Student: This site on a bacterial copper chaperone, PCu(A)C, looks awkward. A greasy loop rich in proline sits beside strands that mix arginines and acids with histidine, methionine and phenylalanine. How can one small helical protein satisfy both? Here are the sequences I'm starting from.
Target: MKTGLLIPAIAMLAACQQPATLSVDKAWVRLSPVADAPASAYFTLKGGAKDETLTRVEAPEAARAEMHERVSKAGIESMADLKLVALRAGDQVVFAPGGKHVMLFGLQPSAQPGKTTPLVFTFASGQKITVSAKVVPPGGTAPSD
Starting binder: PDLLELYRRMRRIEEIPAEELPEFIREIREELRELRREAEEEGDPALVNMVEDMEEWFAYRVKYEMKIREAQ

Modelled complex:
Amino acid sequence: MKTGLLIPAIAMLAACQQPATLSVDKAWVRLSPVADAPASAYFTLKGGAKDETLTRVEAPEAARAEMHERVSKAGIESMADLKLVALRAGDQVVFAPGGKHVMLFGLQPSAQPGKTTPLVFTFASGQKITVSAKVVPPGGTAPSD
Amino acid sequence: PDLLELYRRMRRIEEIPAEELPEFIREIREELRELRREAEEEGDPALVNMVEDMEEWFAYRVKYEMKIREAQ
């Protein structure tokens, strides 16, 4: 009894103290209302046990992907390049309409509403995460699950 | 003005002479704001979202065009 409780307790302590897992949640892609403008990708980055830096987002079904942020300075709105995105341990960073987003240029026509398209996230640590982003039509909102 | 017509005008940014560029940008931004306001007033959230995406696209195009012209 004592030996069995200690072994499960060690495992239980490890599970109870398990660090947060680096993940990318709620990924979705909104198609452009016009054919030759980029689609937009949105998601939530969730920090794991260590500080991370997102260095690149790729979409294998797009020709190019770029991270950007809509910013307002003195009432003037502009677009800033996001070369790197800091992600503190246990924290999260949201990519949502009106804020941070990824522009997907030349997205393949097979990426249709109701389908998914892969997104690949590369971190400075060398870790890569691949997720399936749900595709929504122009003017759509975040898909519900 | 409708969104498709406005988009066609945005694409012509590369043709706008440097001295006319600030006014061109200002005009497009104002028309996008007006279209957004109209979409909001009509209760058309899909159109509001489309205009927001075109505002972001235009902000990108302005930045890219300035970068290209500075490299020339």

Tutor: By dividing the work. The binder's helix 1 and part of helix 3 lie against the target's loops, around Pro33, Val34, Asp36 and Pro38. The rest of helix 3 crosses the strands, near Arg70, Met79, Asp81, Met103 and Phe105. Keep in mind that every structure and binding effect we discuss is computed, never measured at the bench.

Student: Take p.Tyr7Lys/p.Glu56Leu first, one substitution in helix 1 and one in helix 3. How does that mutant fare?

Tutor: It is predicted to be harmless, no better and no worse, so the parent stays. Tyr7 packs against the target's Val34 and Asp36 and hydrogen-bonds to Asp36; Lys7 instead bonds to the backbone of Pro33. Leu56 keeps Glu56's contacts with Arg70 and Met79 and adds His101 and Met103. Perhaps the new nonpolar contacts offset the lost polar ones.

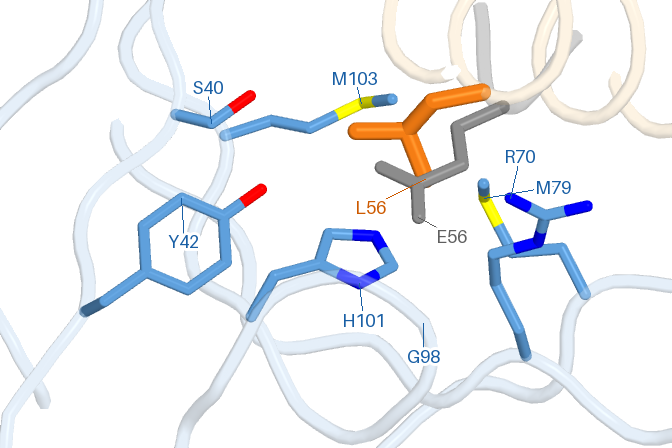
Close-up of p.Glu56Leu, with the old side chain in gray, the new one in orange and target residues, including Arg70, Met79, His101 and Met103, in blue. Throughout, dashed lines are the polar contacts of just the one model drawn; the text goes by what most predictions agree on, which may be fewer bonds.

Student: On the same parent, what about p.Arg11Phe/p.Tyr60Ser, in helices 1 and 3?

Tutor: This mutant is predicted to bind worse, and the parent stays. Arg11 has a salt bridge with the target's Asp36, which Phe11 replaces with packing on Asp36 and Ala37. Tyr60 hydrogen-bonds to Arg64 and packs on His68, Met103 and Phe105; Ser60 touches only Met79 and Met103. A small polar side chain probably cannot cover that aromatic patch, though the pair doesn't separate the two effects.

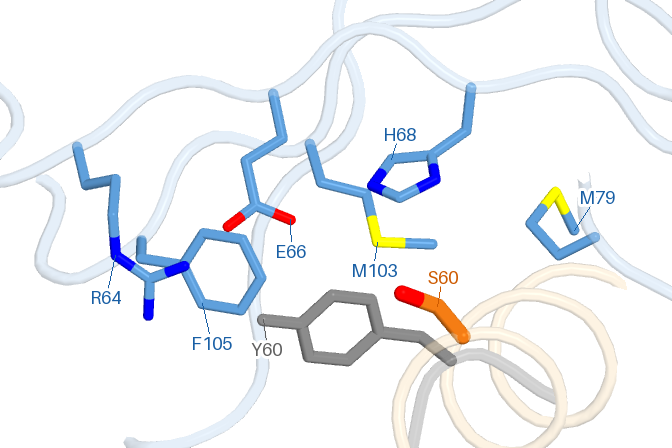
Close-up of p.Tyr60Ser beside the target's Arg64, His68, Met103 and Phe105.

Student: Now p.Ala46Arg/p.Glu56Arg, which puts two arginines on helix 3?

Tutor: The prediction shows no real change, so the parent is kept. Arg46 still packs on the target's Gly139, as Ala46 does. Arg56 gives up Arg70 and Met79, sits near the like-charged Arg30, and gains a hydrogen bond to Tyr42 plus packing on His101 and Met103. A long side chain may be finding substitute partners here.

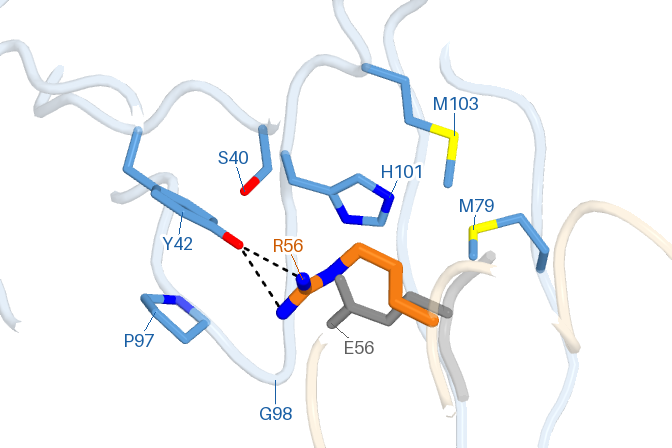
Close-up of p.Glu56Arg near the target's Tyr42, Met79, His101 and Met103.

Student: And p.Asn49Asp/p.Glu56Lys, again both in helix 3?

Tutor: A large predicted loss; the parent stays. In the parent, Asn49 packs on the target's Arg30 and Gly139 and hydrogen-bonds to Gly139's backbone, while Glu56 packs on Arg70 and Met79. The mutant has no reliably modelled placement on the target, so there are no new contacts to read. They can't explain the collapse or divide the blame, although Arg56 has already been tolerated in another pair.

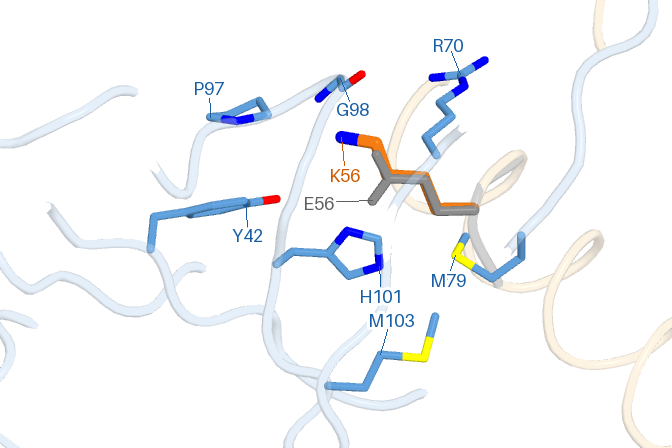
Close-up of p.Glu56Lys, laid onto the earlier design's pose, near the target's Arg70, Met79 and Met103.

Student: How about p.Tyr7Leu/p.Glu52Pro? The second falls in the middle of helix 3.

Tutor: It comes out behind in the prediction, and the parent is unchanged. Leu7 keeps packing on the target's Val34 but loses Asp36. At 52, both the old glutamate and the new proline only graze Arg70, so direct contact says little. Since Lys7 also lost the Asp36 bond without harm, I'd suspect the proline, which tends to disrupt a helix.

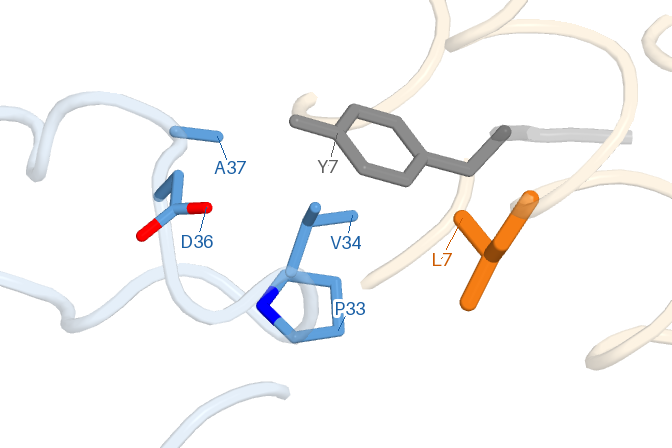
Close-up of p.Tyr7Leu beside the target's Pro33, Val34 and Asp36.

Student: Next is p.Pro45Thr/p.Glu55Lys, at the start of helix 3 and further along it. Doesn't the second reverse a charge?

Tutor: It does, and the mutant is predicted to bind better, so it becomes the new parent. Residue 45 grazes the target's Gly139 before and after. Glu55 has a salt bridge with Arg70, whereas Lys55 sits near that same positive charge. Glu52 now forms a salt bridge with Arg70, which may compensate. That doesn't fully explain a gain, and neither substitution can claim it alone.

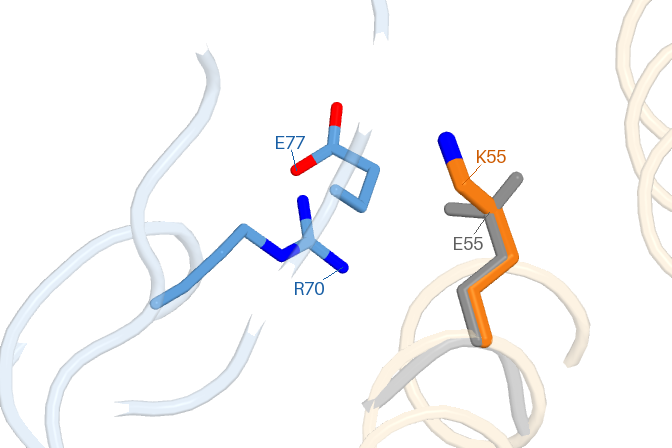
Close-up of p.Glu55Lys near the target's Arg70 and Glu77.

Student: With Thr45 and Lys55 in the parent, what does p.Glu52Val/p.Tyr60Met do?

Tutor: It is predicted to be harmful, so the parent holds. Val52 has no lasting contact with the target, and Glu52's salt bridge with Arg70 goes. Tyr60 now hydrogen-bonds to the target's Glu66 and packs on His68, Met103 and Phe105; Met60 retains only the last two. Valine cannot replace a charge, and methionine is no aromatic ring, so either change could contribute.

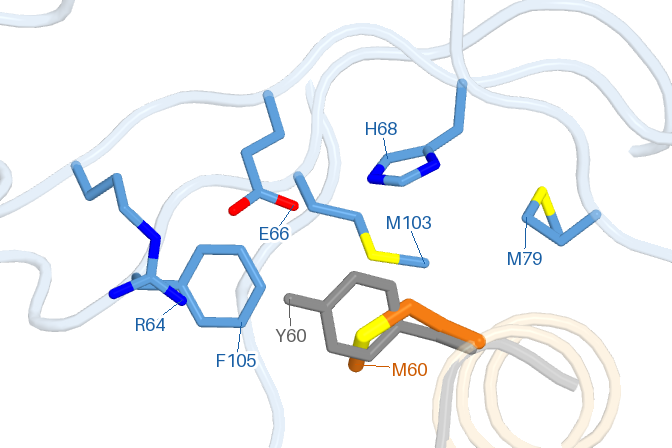
Close-up of p.Tyr60Met near the target's Glu66, His68, Met103 and Phe105.

Student: Suppose p.Tyr60Met is paired with p.Lys63Leu instead, one helical turn away?

Tutor: That mutant, too, is predicted to bind worse, and the parent remains. Met60 again loses Glu66 and His68. Lys63 hydrogen-bonds to the backbone of the target's Met79 and has a salt bridge with Asp81; Leu63 packs on Met79 and Ala80. The binder's Lys67 picks up Asp81, yet the mutant still falls behind. Met60 is common to both losing pairs, which makes it a suspect, not a proven cause.

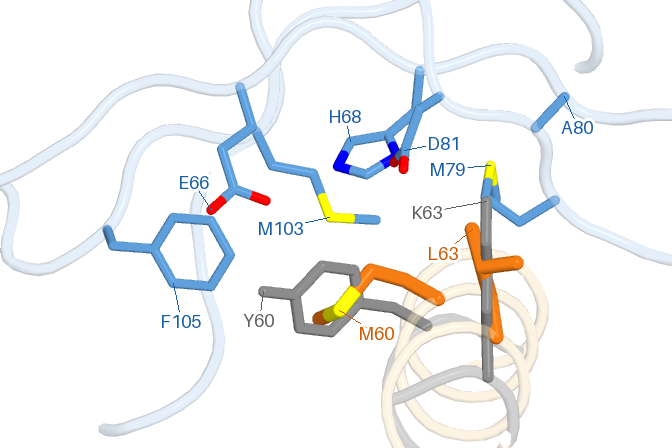
Close-up of p.Tyr60Met/p.Lys63Leu near the target's Glu66, His68, Met79 and Asp81.

Student: What of p.Leu3Gln/p.Glu56Gln, which swaps in two neutral polar side chains?

Tutor: Binding is predicted to stay level, and the parent is retained. Gln3 loses Leu3's packing on the target's Pro33, but the binder's Tyr7 moves onto that proline. Gln56 gives up a salt bridge with Arg70, still packs on it, and gains His101 and a hydrogen bond to Ser40. New polar contacts may make up for the missing charge.

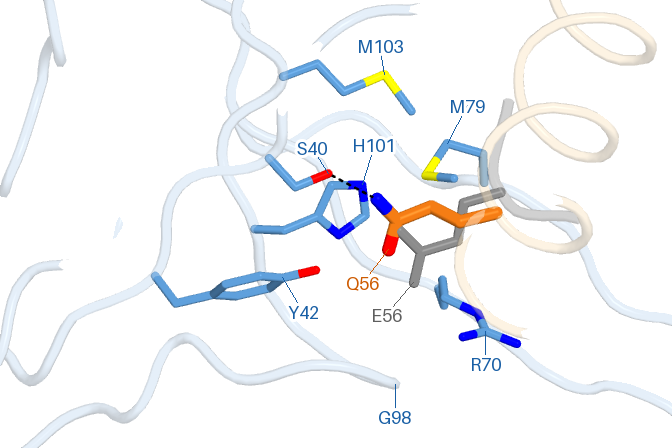
Close-up of p.Glu56Gln near the target's Ser40, Arg70, Met79 and His101.

Student: And p.Glu56Asp/p.Ala59Leu, which shortens one helix 3 side chain and lengthens another?

Tutor: This one comes out ahead in the prediction and becomes the parent. Asp56 keeps the salt bridge with the target's Arg70 and the packing on Met79. Leu59 holds Ala59's contacts with Ser78 and Met79 and adds Glu77. The larger nonpolar side chain plausibly covers more of the strand edge, but the two substitutions were never separated.

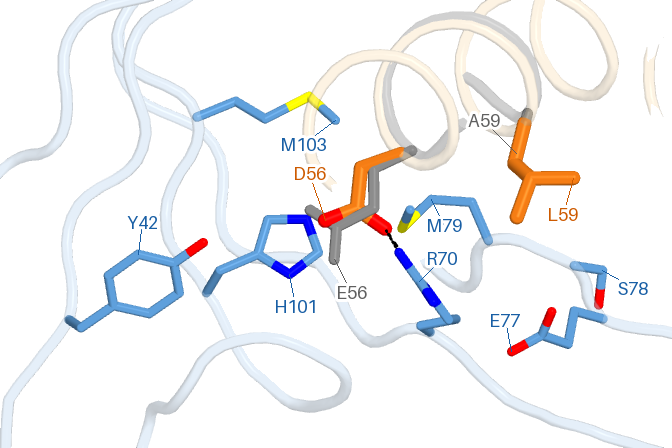
Close-up of p.Glu56Asp/p.Ala59Leu near the target's Arg70, Glu77, Ser78 and Met79.

Student: From this parent, with Asp56 and Leu59, how does p.Glu52Gln/p.Met54Ala do?

Tutor: It is predicted to be harmless, and the parent stays. Gln52 loses the salt bridge with the target's Arg70, but residue 52's backbone still hydrogen-bonds to it, and the side chain packs on Pro97. Ala54 is too short to keep Met54's contacts with Pro33 and Val34. Tyr7 again shifts onto Pro33, which may cushion the loss.

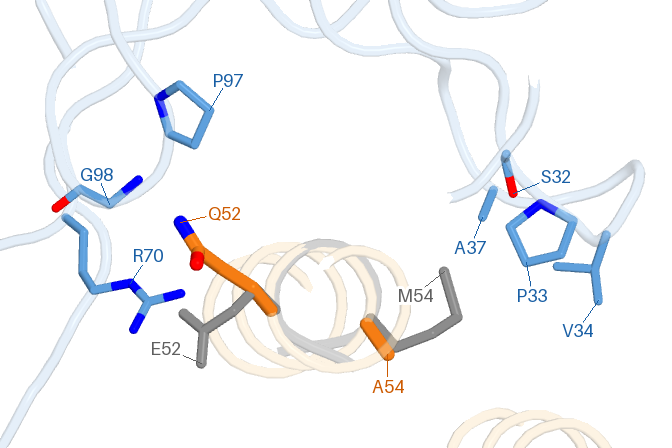
Close-up of p.Glu52Gln/p.Met54Ala near the target's Pro33, Val34, Arg70 and Pro97.

Student: What about two phenylalanines, p.Leu4Phe/p.Trp57Phe?

Tutor: No predicted difference, so the parent is kept. Phe4 packs on the target's Val34, which Leu4 only grazes. Phe57 holds the same partners as Trp57, Ala37 and Pro38. One aromatic ring seems able to stand in for another against this loop.

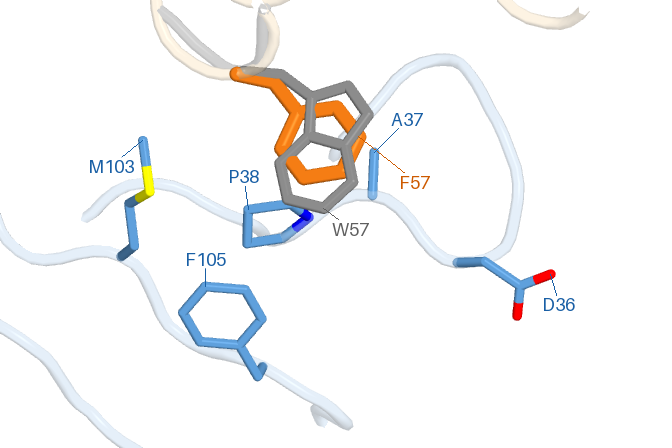
Close-up of p.Trp57Phe near the target's Ala37 and Pro38.

Student: Then p.Asp56Phe/p.Lys63Ala, removing a charge at each site?

Tutor: A predicted loss, and the parent stands. Phe56 packs on the target's Arg70, Met79 and His101 but gives up Asp56's salt bridge with Arg70. Ala63 grazes Met79 and loses Lys63's salt bridge with Asp81. Losing both charge pairs is a plausible cause, though uncharged Leu56 and Gln56 were tolerated on earlier parents.

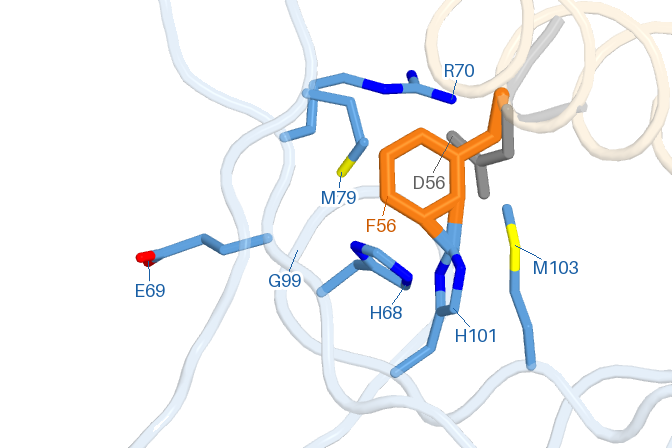
Close-up of p.Asp56Phe near the target's Arg70, Met79 and His101.

Student: Does p.Leu4Ile/p.Arg29Glu matter? The second reverses a charge in helix 2.

Tutor: Not noticeably: the prediction puts it level with the parent, which stays. Ile4 grazes the target's Val34 just as Leu4 does. Arg29 hydrogen-bonds to the backbone of Glu77, while Glu29 barely reaches that residue. This bond, at the interface's edge, is apparently dispensable.

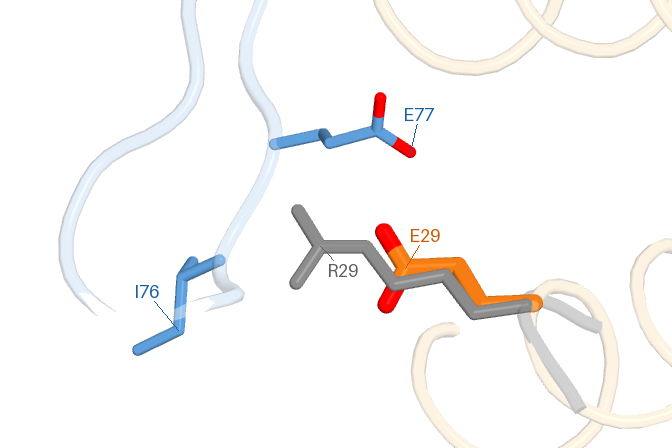
Close-up of p.Arg29Glu near the target's Ile76 and Glu77.

Student: And p.Tyr7Phe/p.Ala46Gly, two small trims?

Tutor: The pair is predicted to be neutral, leaving the parent in place. Phe7 keeps the packing on the target's Val34 without the hydrogen bond to Asp36. Gly46 only grazes Gly139, where Ala46 packs. Neither lost contact appears to carry much weight.

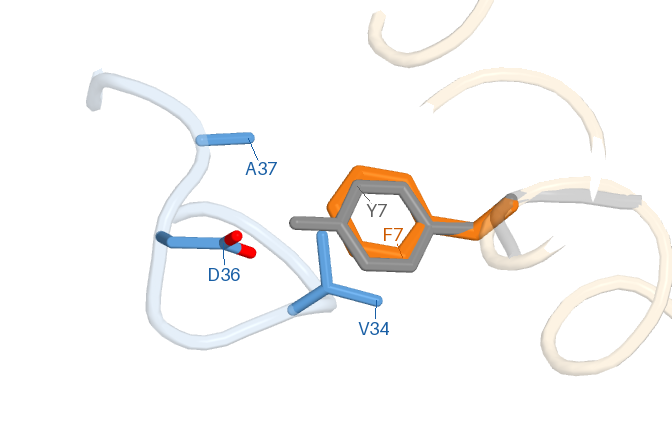
Close-up of p.Tyr7Phe near the target's Val34 and Asp36.

Student: How does p.Asn49Phe/p.Tyr60Phe compare, with both helix 3 residues becoming phenylalanine?

Tutor: It matches the parent in the prediction, so the parent is not replaced. Phe49 loses Asn49's contact with the target's Arg30 and its hydrogen bonds to the backbone of Gly139 and Gly140, but packs on Gly139 and Thr141. Phe60 keeps all of Tyr60's packing, on His68, Met103 and Phe105. The ring seems to matter more there than the hydroxyl.

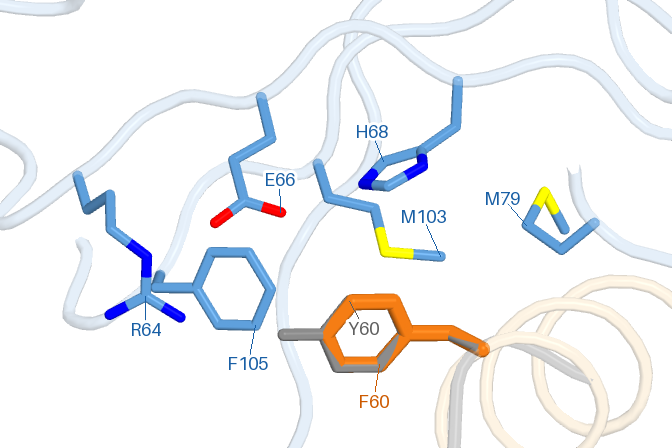
Close-up of p.Tyr60Phe near the target's His68, Met103 and Phe105.

Student: So which design is the overall best?

Tutor: The parent carrying p.Pro45Thr/p.Glu55Lys/p.Glu56Asp/p.Ala59Leu, which is predicted to bind better than the starting design.
Best design: PDLLELYRRMRRIEEIPAEELPEFIREIREELRELRREAEEEGDTALVNMVEDMKDWFLYRVKYEMKIREAQ

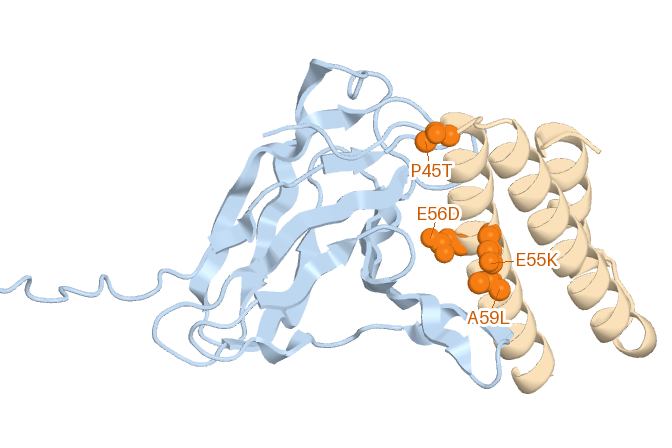
The whole final complex, with the target in pale blue, the binder in pale orange and the side chains that differ from the start as orange spheres.

Student: What, then, does this target want from a binder?

Tutor: The predictions favor an aromatic side chain at binder position 60, against the target's His68, Met103 and Phe105. Phenylalanine serves as well as tyrosine, while serine and methionine appear only in losing pairs. They also favor leucine at 59, over Glu77, Ser78 and Met79, and lysine at 55, though each arrived with a partner. Lysine at 63, facing Asp81, looks worth keeping, since leucine and alanine there both came in weaker mutants.

Near Arg70, an acid at 56 suits the charge, but it isn't essential: leucine, arginine and glutamine all passed on earlier parents. At 52, glutamine is tolerated; proline is best avoided mid-helix, and valine is doubtful. Be wary of aspartate at 49 together with lysine at 56, the most damaging pair. Against the proline-rich loop, positions 3, 4, 7, 54 and 57 accept several side chains, so they offer freedom rather than obvious gains. Arg11 is unsettled, because its only replacement came alongside Ser60.